# Designing a minibinder for a DUF1844 domain-containing protein

The target is a DUF1844 domain-containing protein from a Planctomycetota bacterium.

Target sequence: MSEEKKQEEPSEELQAQPTSEAAESKAAESKEGGNPHTPNMAPPPVDFKLFIEGFVGQALVALGKIPHPISGKTSVELPWARYFIDILGMLEDKTAGNLDKETASLLESRLTMLRMTYVDMQK

Starting binder: DDDEDDMKELLESWLKILDYQFYQSVKEKKENGASKEELKRLVDKIERNHYNIIDHFAEEYIGDGDDLYDMLEEFIRLAREKVNQ

All structures and binding effects described here come from computation, and none has been measured.

## The target's M41 loop and the helix around G57

Problem 1. With the starting binder as the baseline, what do K27E in helix 1 and F75Q in helix 3 do?

Solution. They are expected to hurt badly. In the baseline, binder F75 rests against target M41, while binder K27 has no lasting contact. The variant cannot be placed reliably on the target. Polar glutamine may be a poor partner for methionine, though the charge reversal could also contribute.

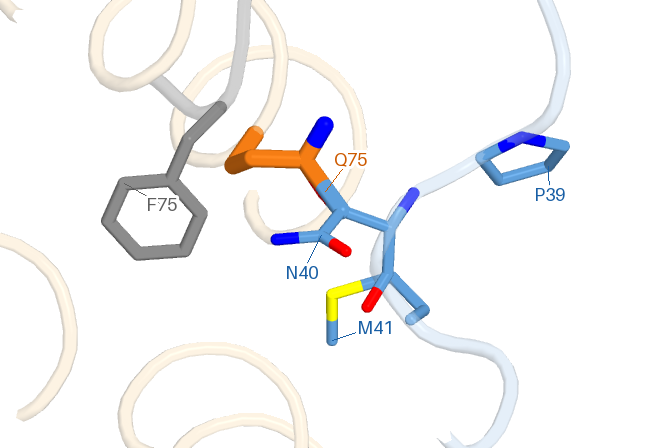
F75Q beside target P39, N40 and M41, with the old side chain gray, the new one orange and target residues blue. Only one of the repeated predictions is pictured each time, with dashes for its possible hydrogen bonds; the text counts only contacts that most of the models share.

Problem 2. How does the binder fare with W14Y and D19I, both in helix 1?

Solution. Predicted binding is about the same, and the baseline stays. Binder W14 spans target G54, G57, V61, I66 and P69, whereas the smaller tyrosine keeps only G57 and V61. Binder I19 settles against target M41, which aspartate only grazes. Meanwhile, binder Y20 loses M41, and binder H56 loses its hydrogen bond to the backbone of target K65. Gains and losses may cancel.

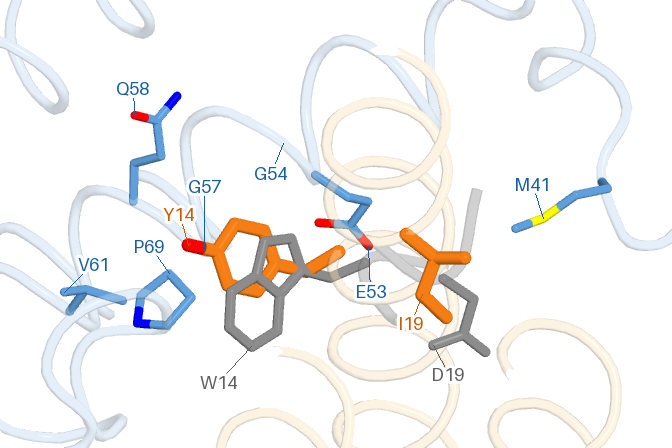
W14Y and D19I with target M41, G54, G57, V61 and P69.

Problem 3. What follows from L10Y in helix 1 together with F75M?

Solution. The result is a far poorer predicted binder, with no dependable bound arrangement. Binder L10 fits against target E53, V56 and R110, where tyrosine may be too bulky. Methionine at binder position 75 stays hydrophobic but removes the ring beside target M41. Either mutation could be responsible.

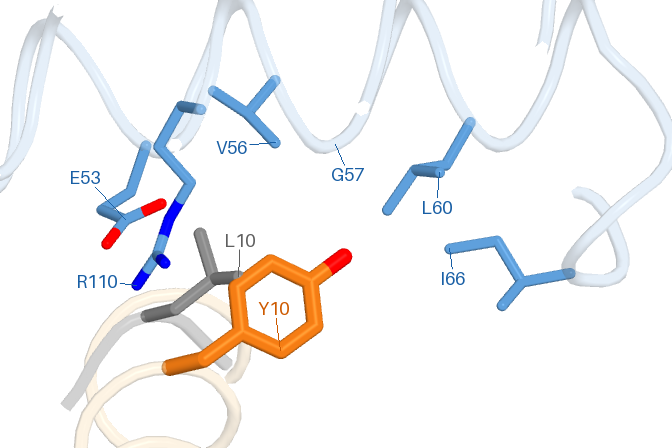
L10Y among target E53, V56, L60 and R110.

Problem 4. What happens when W14M is paired with R77T in helix 3?

Solution. This pair is expected to hurt. Binder M14 retains target G57 and I66 but gives up G54, V61 and P69. The binder shifts, and its K45 loses a hydrogen bond to the backbone of target I70. Binder position 77 has no stable contact either way. A flexible methionine probably covers the glycines of the target helix less well than a flat ring, although an indirect effect of R77T remains possible.

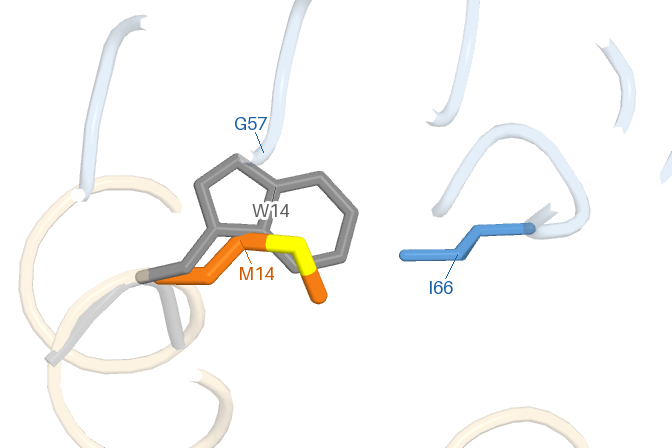
W14M near target G57 and I66, with the old binder superimposed on the new pose.

## The aromatic side chains of binder helix 1

Problem 5. How do E9L and F22R affect the design?

Solution. They make it a poorer predicted binder. Binder position 9 only brushes target E53 before and after. Binder F22 lies against target P69 and I70, but arginine keeps only I70. The binder moves, and its K82 gains a hydrogen bond to target N40. That bond may not repay the loss of a ring against proline.

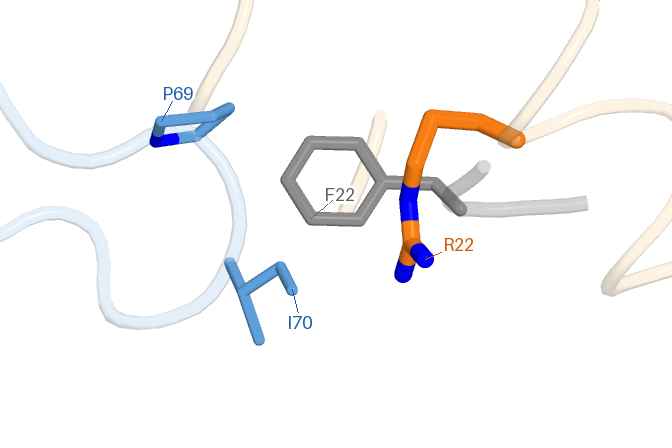
F22R beside target P69 and I70.

Problem 6. What if F22W enlarges one ring while Y23A removes the next?

Solution. The mutations are expected to hurt greatly, and no convincing complex emerges. In the baseline, binder F22 meets target P69 and I70, and binder Y23 covers target N40 and M41. Tryptophan might crowd the first loop, alanine might leave the second uncovered, or both.

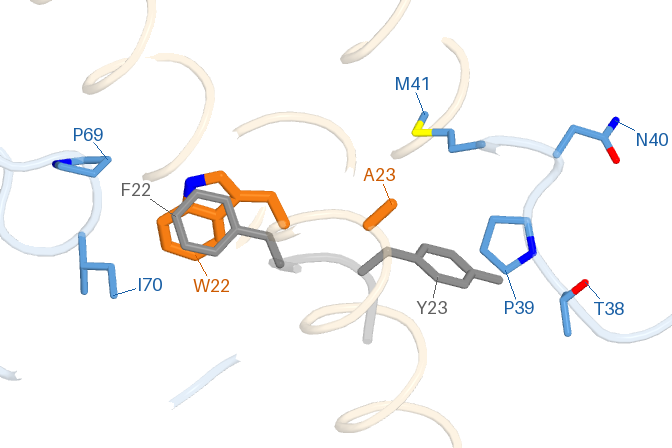
F22W and Y23A with target P39, N40, M41, P69 and I70.

Problem 7. Where do M7Q and W14T leave the binder?

Solution. It becomes a much poorer predicted binder whose position on the target is uncertain. Binder M7 only skims target R110, whereas binder W14 bridges the target helix and the loop carrying I66 and P69. Small, branched threonine is unlikely to fill that space and suits helices less well, but M7Q is not tested separately.

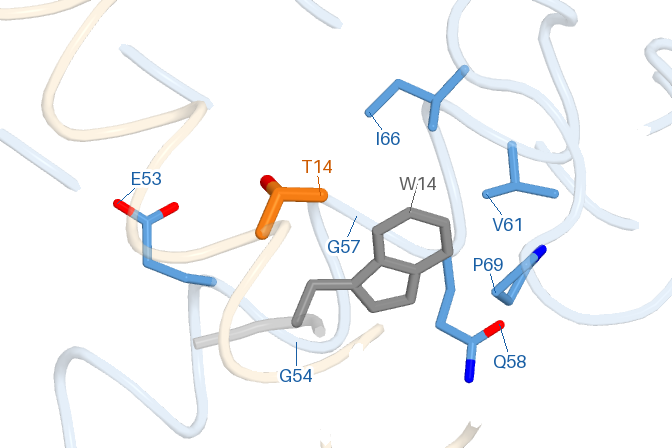
W14T facing target G54, G57, V61, I66 and P69.

Problem 8. What is the effect of Y20L with Q24G?

Solution. Together they are expected to hurt severely. Binder Y20 lies along target M41, A42, P43 and P44, while binder Q24 just reaches M41. The variant has no trustworthy placement. Leucine lacks the flat face that suits prolines, and glycine may loosen the binder helix.

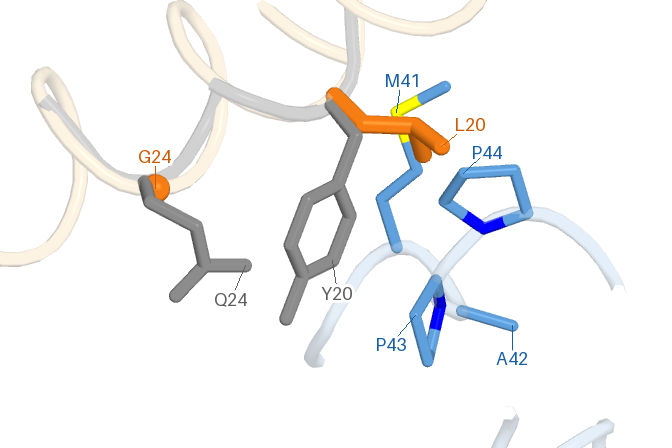
Y20L and Q24G near target M41, A42, P43 and P44, with the variant superimposed on the earlier design's pose.

Problem 9. How does W14Y fare alongside N52K in helix 2?

Solution. This is a far better predicted binder, and both mutations enter the baseline. Binder Y14 sits on target G57, Q58 and V61, gaining Q58 while releasing G54, I66 and P69. Binder position 52 only grazes target P67 and G72 as either residue. Since W14Y also appears in the neutral round 2, its companion mutation seems to matter, but the contacts do not explain so large a gain.

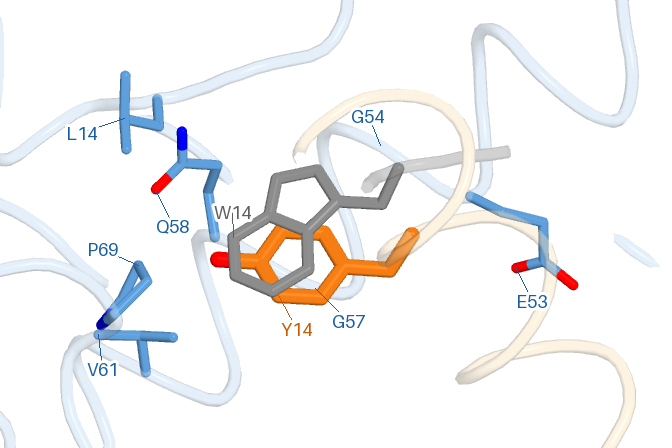
W14Y with target G54, G57, Q58, V61 and P69.

## The target's proline-rich loops

Problem 10. On this baseline, what do Y20W and Y23F do?

Solution. They are expected to help, and both are carried forward. Binder W20 keeps target M41, P43 and P44, lets go of A42 and adds a hydrogen bond to the M41 backbone, plausibly through its indole NH. Binder F23 still covers target N40 and M41, suggesting that the hydroxyl is dispensable. In binder helix 3, E81 and K82 now meet target P39. The gain belongs to the pair.

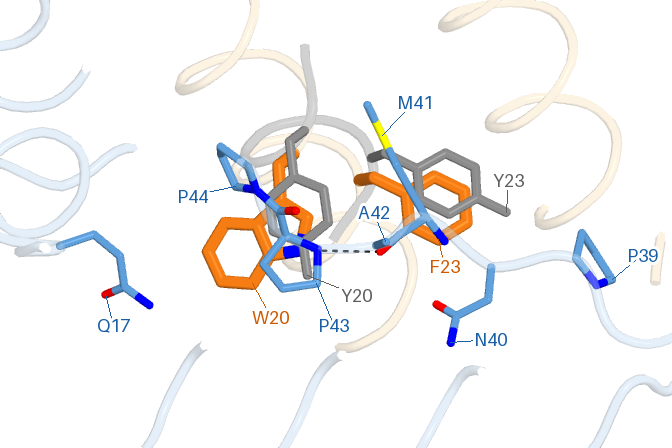
Y20W and Y23F along target P39, N40, M41, P43 and P44.

Problem 11. What comes of F23G combined with K27L?

Solution. A poorer predicted binder results. Binder G23 scarcely reaches target M41, and binder position 27 merely trades a faint contact with target N40 for one with M41. As the binder shifts, its W20 loses the backbone hydrogen bond, and its N49 and Q85 leave target G72 and P39, respectively. Binder H56 gains a bond to the backbone of target K65. The missing ring probably helps seat the M41 loop.

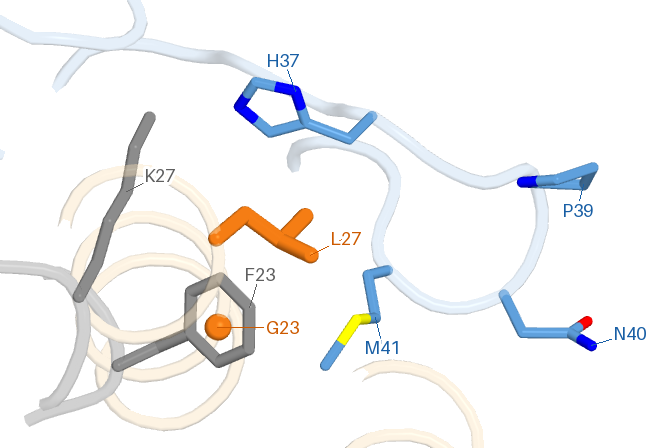
F23G and K27L near target H37, P39, N40 and M41.

Problem 12. How do two glutamates in helix 1, D6E and K16E, change things?

Solution. They are expected to hurt a great deal. Binder E6 keeps the backbone hydrogen bond with target R110 but loses aspartate's salt bridge. Binder position 16 stays in light contact with target P45 and L50 while leaving P44. The lost salt bridge may contribute, as may the charge reversal at position 16, but these modest contact changes do not fully explain the drop.

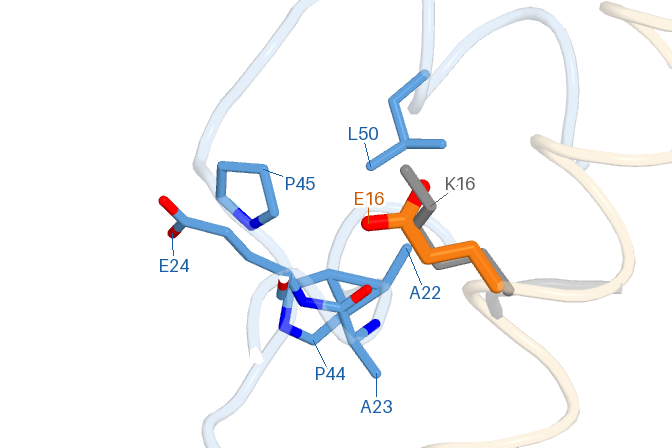
K16E near target P44, P45 and L50.

Problem 13. What do I53N in helix 2 and F75L in helix 3 produce?

Solution. They give a far poorer predicted binder with no reliable docking position. Binder I53 nestles against target I66, P67 and P69, a nonpolar patch unlikely to satisfy asparagine's amide. Binder L75 lacks the ring that meets target M41. Each replacement of F75 accompanies a large predicted loss, but always with another mutation present.

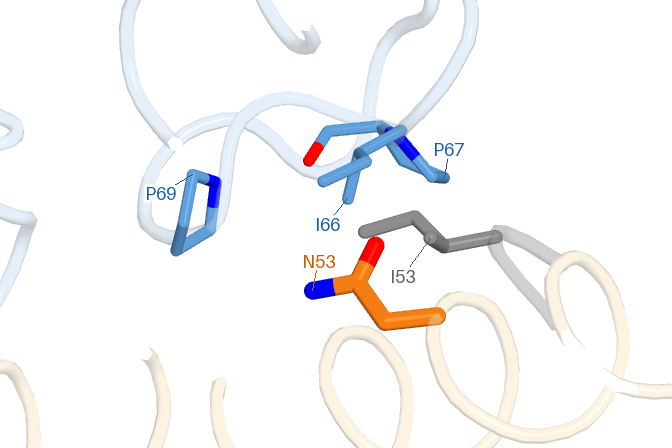
I53N against target I66, P67 and P69.

## The surface around target R110 and L50

Problem 14. What is the outcome of L10V with K82L?

Solution. The pair is expected to help and joins the baseline. Binder V10 keeps target V56 and R110 but releases E53 and L60, and binder M7 takes up L60. Binder L82 meets target P39 as lysine does, perhaps offering a better nonpolar match.

Elsewhere, binder D6 trades its backbone hydrogen bond with target R110 for packing, binder F57 leaves target I66, and binder E9 approaches the like-charged target E53. These mixed changes single out neither mutation.

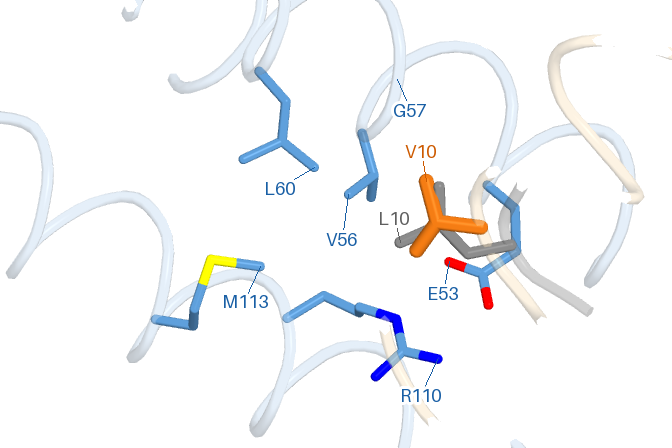
L10V among target E53, V56, L60 and R110.

Problem 15. How does the baseline respond to D6S and K16R?

Solution. Expected binding hardly changes, so neither is kept. Binder S6 forms a hydrogen bond to target R110 in place of aspartate's salt bridge and packing. Binder position 16 moves from target L50 to P45 and stays positive. The salt bridge therefore looks replaceable, at least in this combination.

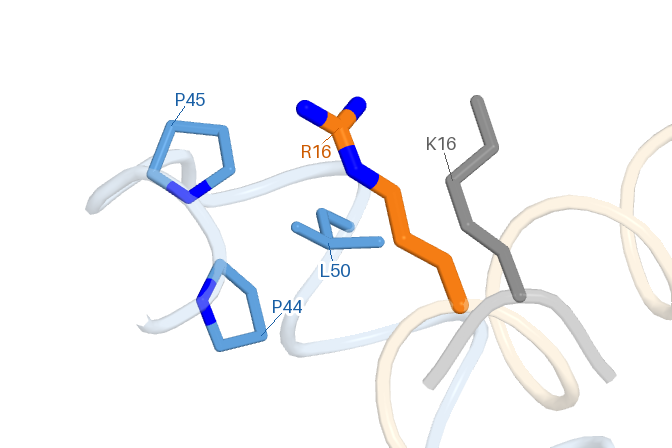
K16R beside target P44, P45 and L50.

Problem 16. What if K16R comes with D19Y instead?

Solution. This combination is expected to hurt sharply. Binder R16 again moves from target L50 to P45, and binder Y19, like aspartate, only brushes target M41. Around target P69, binder Y14 and H50 gain packing and H50 bonds to the backbone, while binder F22 loses its packing and N49 its hydrogen bond. Binder S13 also leaves target L50. Comparison with round 15 points toward D19Y, perhaps acting indirectly, though the variants also differ at position 6.

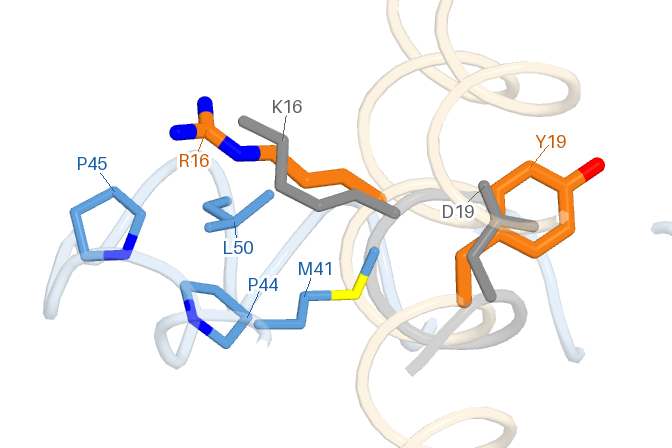
K16R and D19Y with target M41, P44, P45 and L50.

Problem 17. What do Y14F and L82I bring?

Solution. The variant is a comparable predicted binder, and the baseline stands. Binder F14 covers the same target G57, Q58 and V61, and binder I82 still meets target P39. The ring at position 14 appears to matter more than its hydroxyl, and either branched side chain seems to suit the proline.

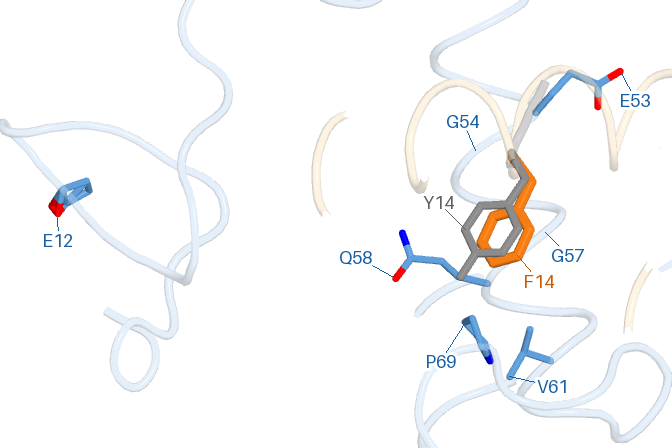
Y14F over target G57, Q58 and V61.

Problem 18. How do V10I and F22L compare with the baseline?

Solution. They are expected to make little difference and are not adopted. Binder I10 adds target L60 to V56 and R110, while binder L22 loses phenylalanine's hold on target P69 and I70. The effects may offset each other, or the ring at position 22 may be dispensable here.

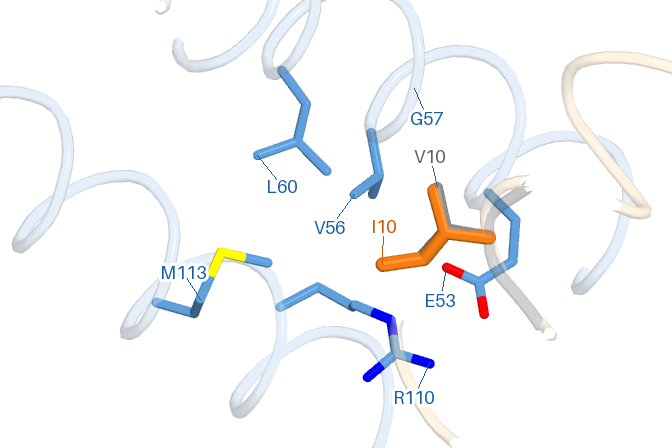
V10I beside target V56, L60 and R110.

## The whole interface

The best design comes from round 14 and carries L10V, W14Y, Y20W, Y23F, N52K and K82L. It is a far better predicted binder than the start, with a confidently modelled interface.

Final binder: DDDEDDMKEVLESYLKILDWQFFQSVKEKKENGASKEELKRLVDKIERNHYKIIDHFAEEYIGDGDDLYDMLEEFIRLARELVNQ

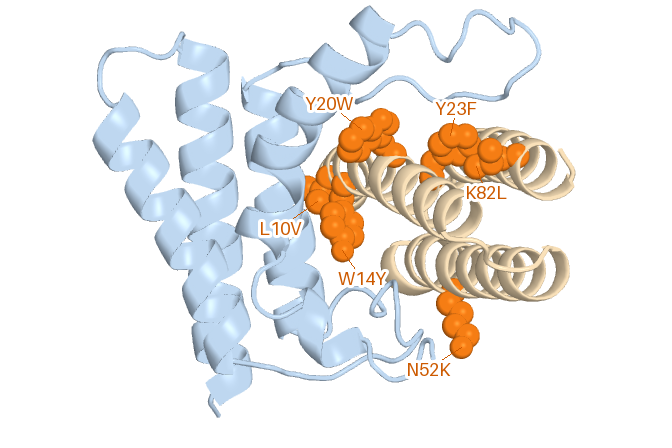
The final complex, with the target pale blue, the binder pale orange and side chains that differ from the start as orange spheres.

Against the target's helices, the predictions favor a tyrosine or phenylalanine ring at binder position 14, lying over target G57, Q58 and V61. They also favor a compact aliphatic residue at binder position 10, a polar partner for target R110 at position 6, and a retained positive charge at position 16.

Along the target loop from P39 to P44, they favor binder W20 with its backbone hydrogen bond, aromatic rings at positions 23 and 75, and leucine or isoleucine at 82. At the target loop from K65 to G72, the favored design pairs a hydrophobic binder I53 with hydrogen bonds from N49 and H56 to the target backbone, and carries K52 alongside.

The predictions disfavor variants that remove the rings at binder positions 14, 20, 23 or 75, put tyrosine at 10 or 19, make 53 polar, place arginine at 22, or introduce glutamates at 6 and 16. Because every mutation is tried with a companion, these preferences for single positions remain inferences.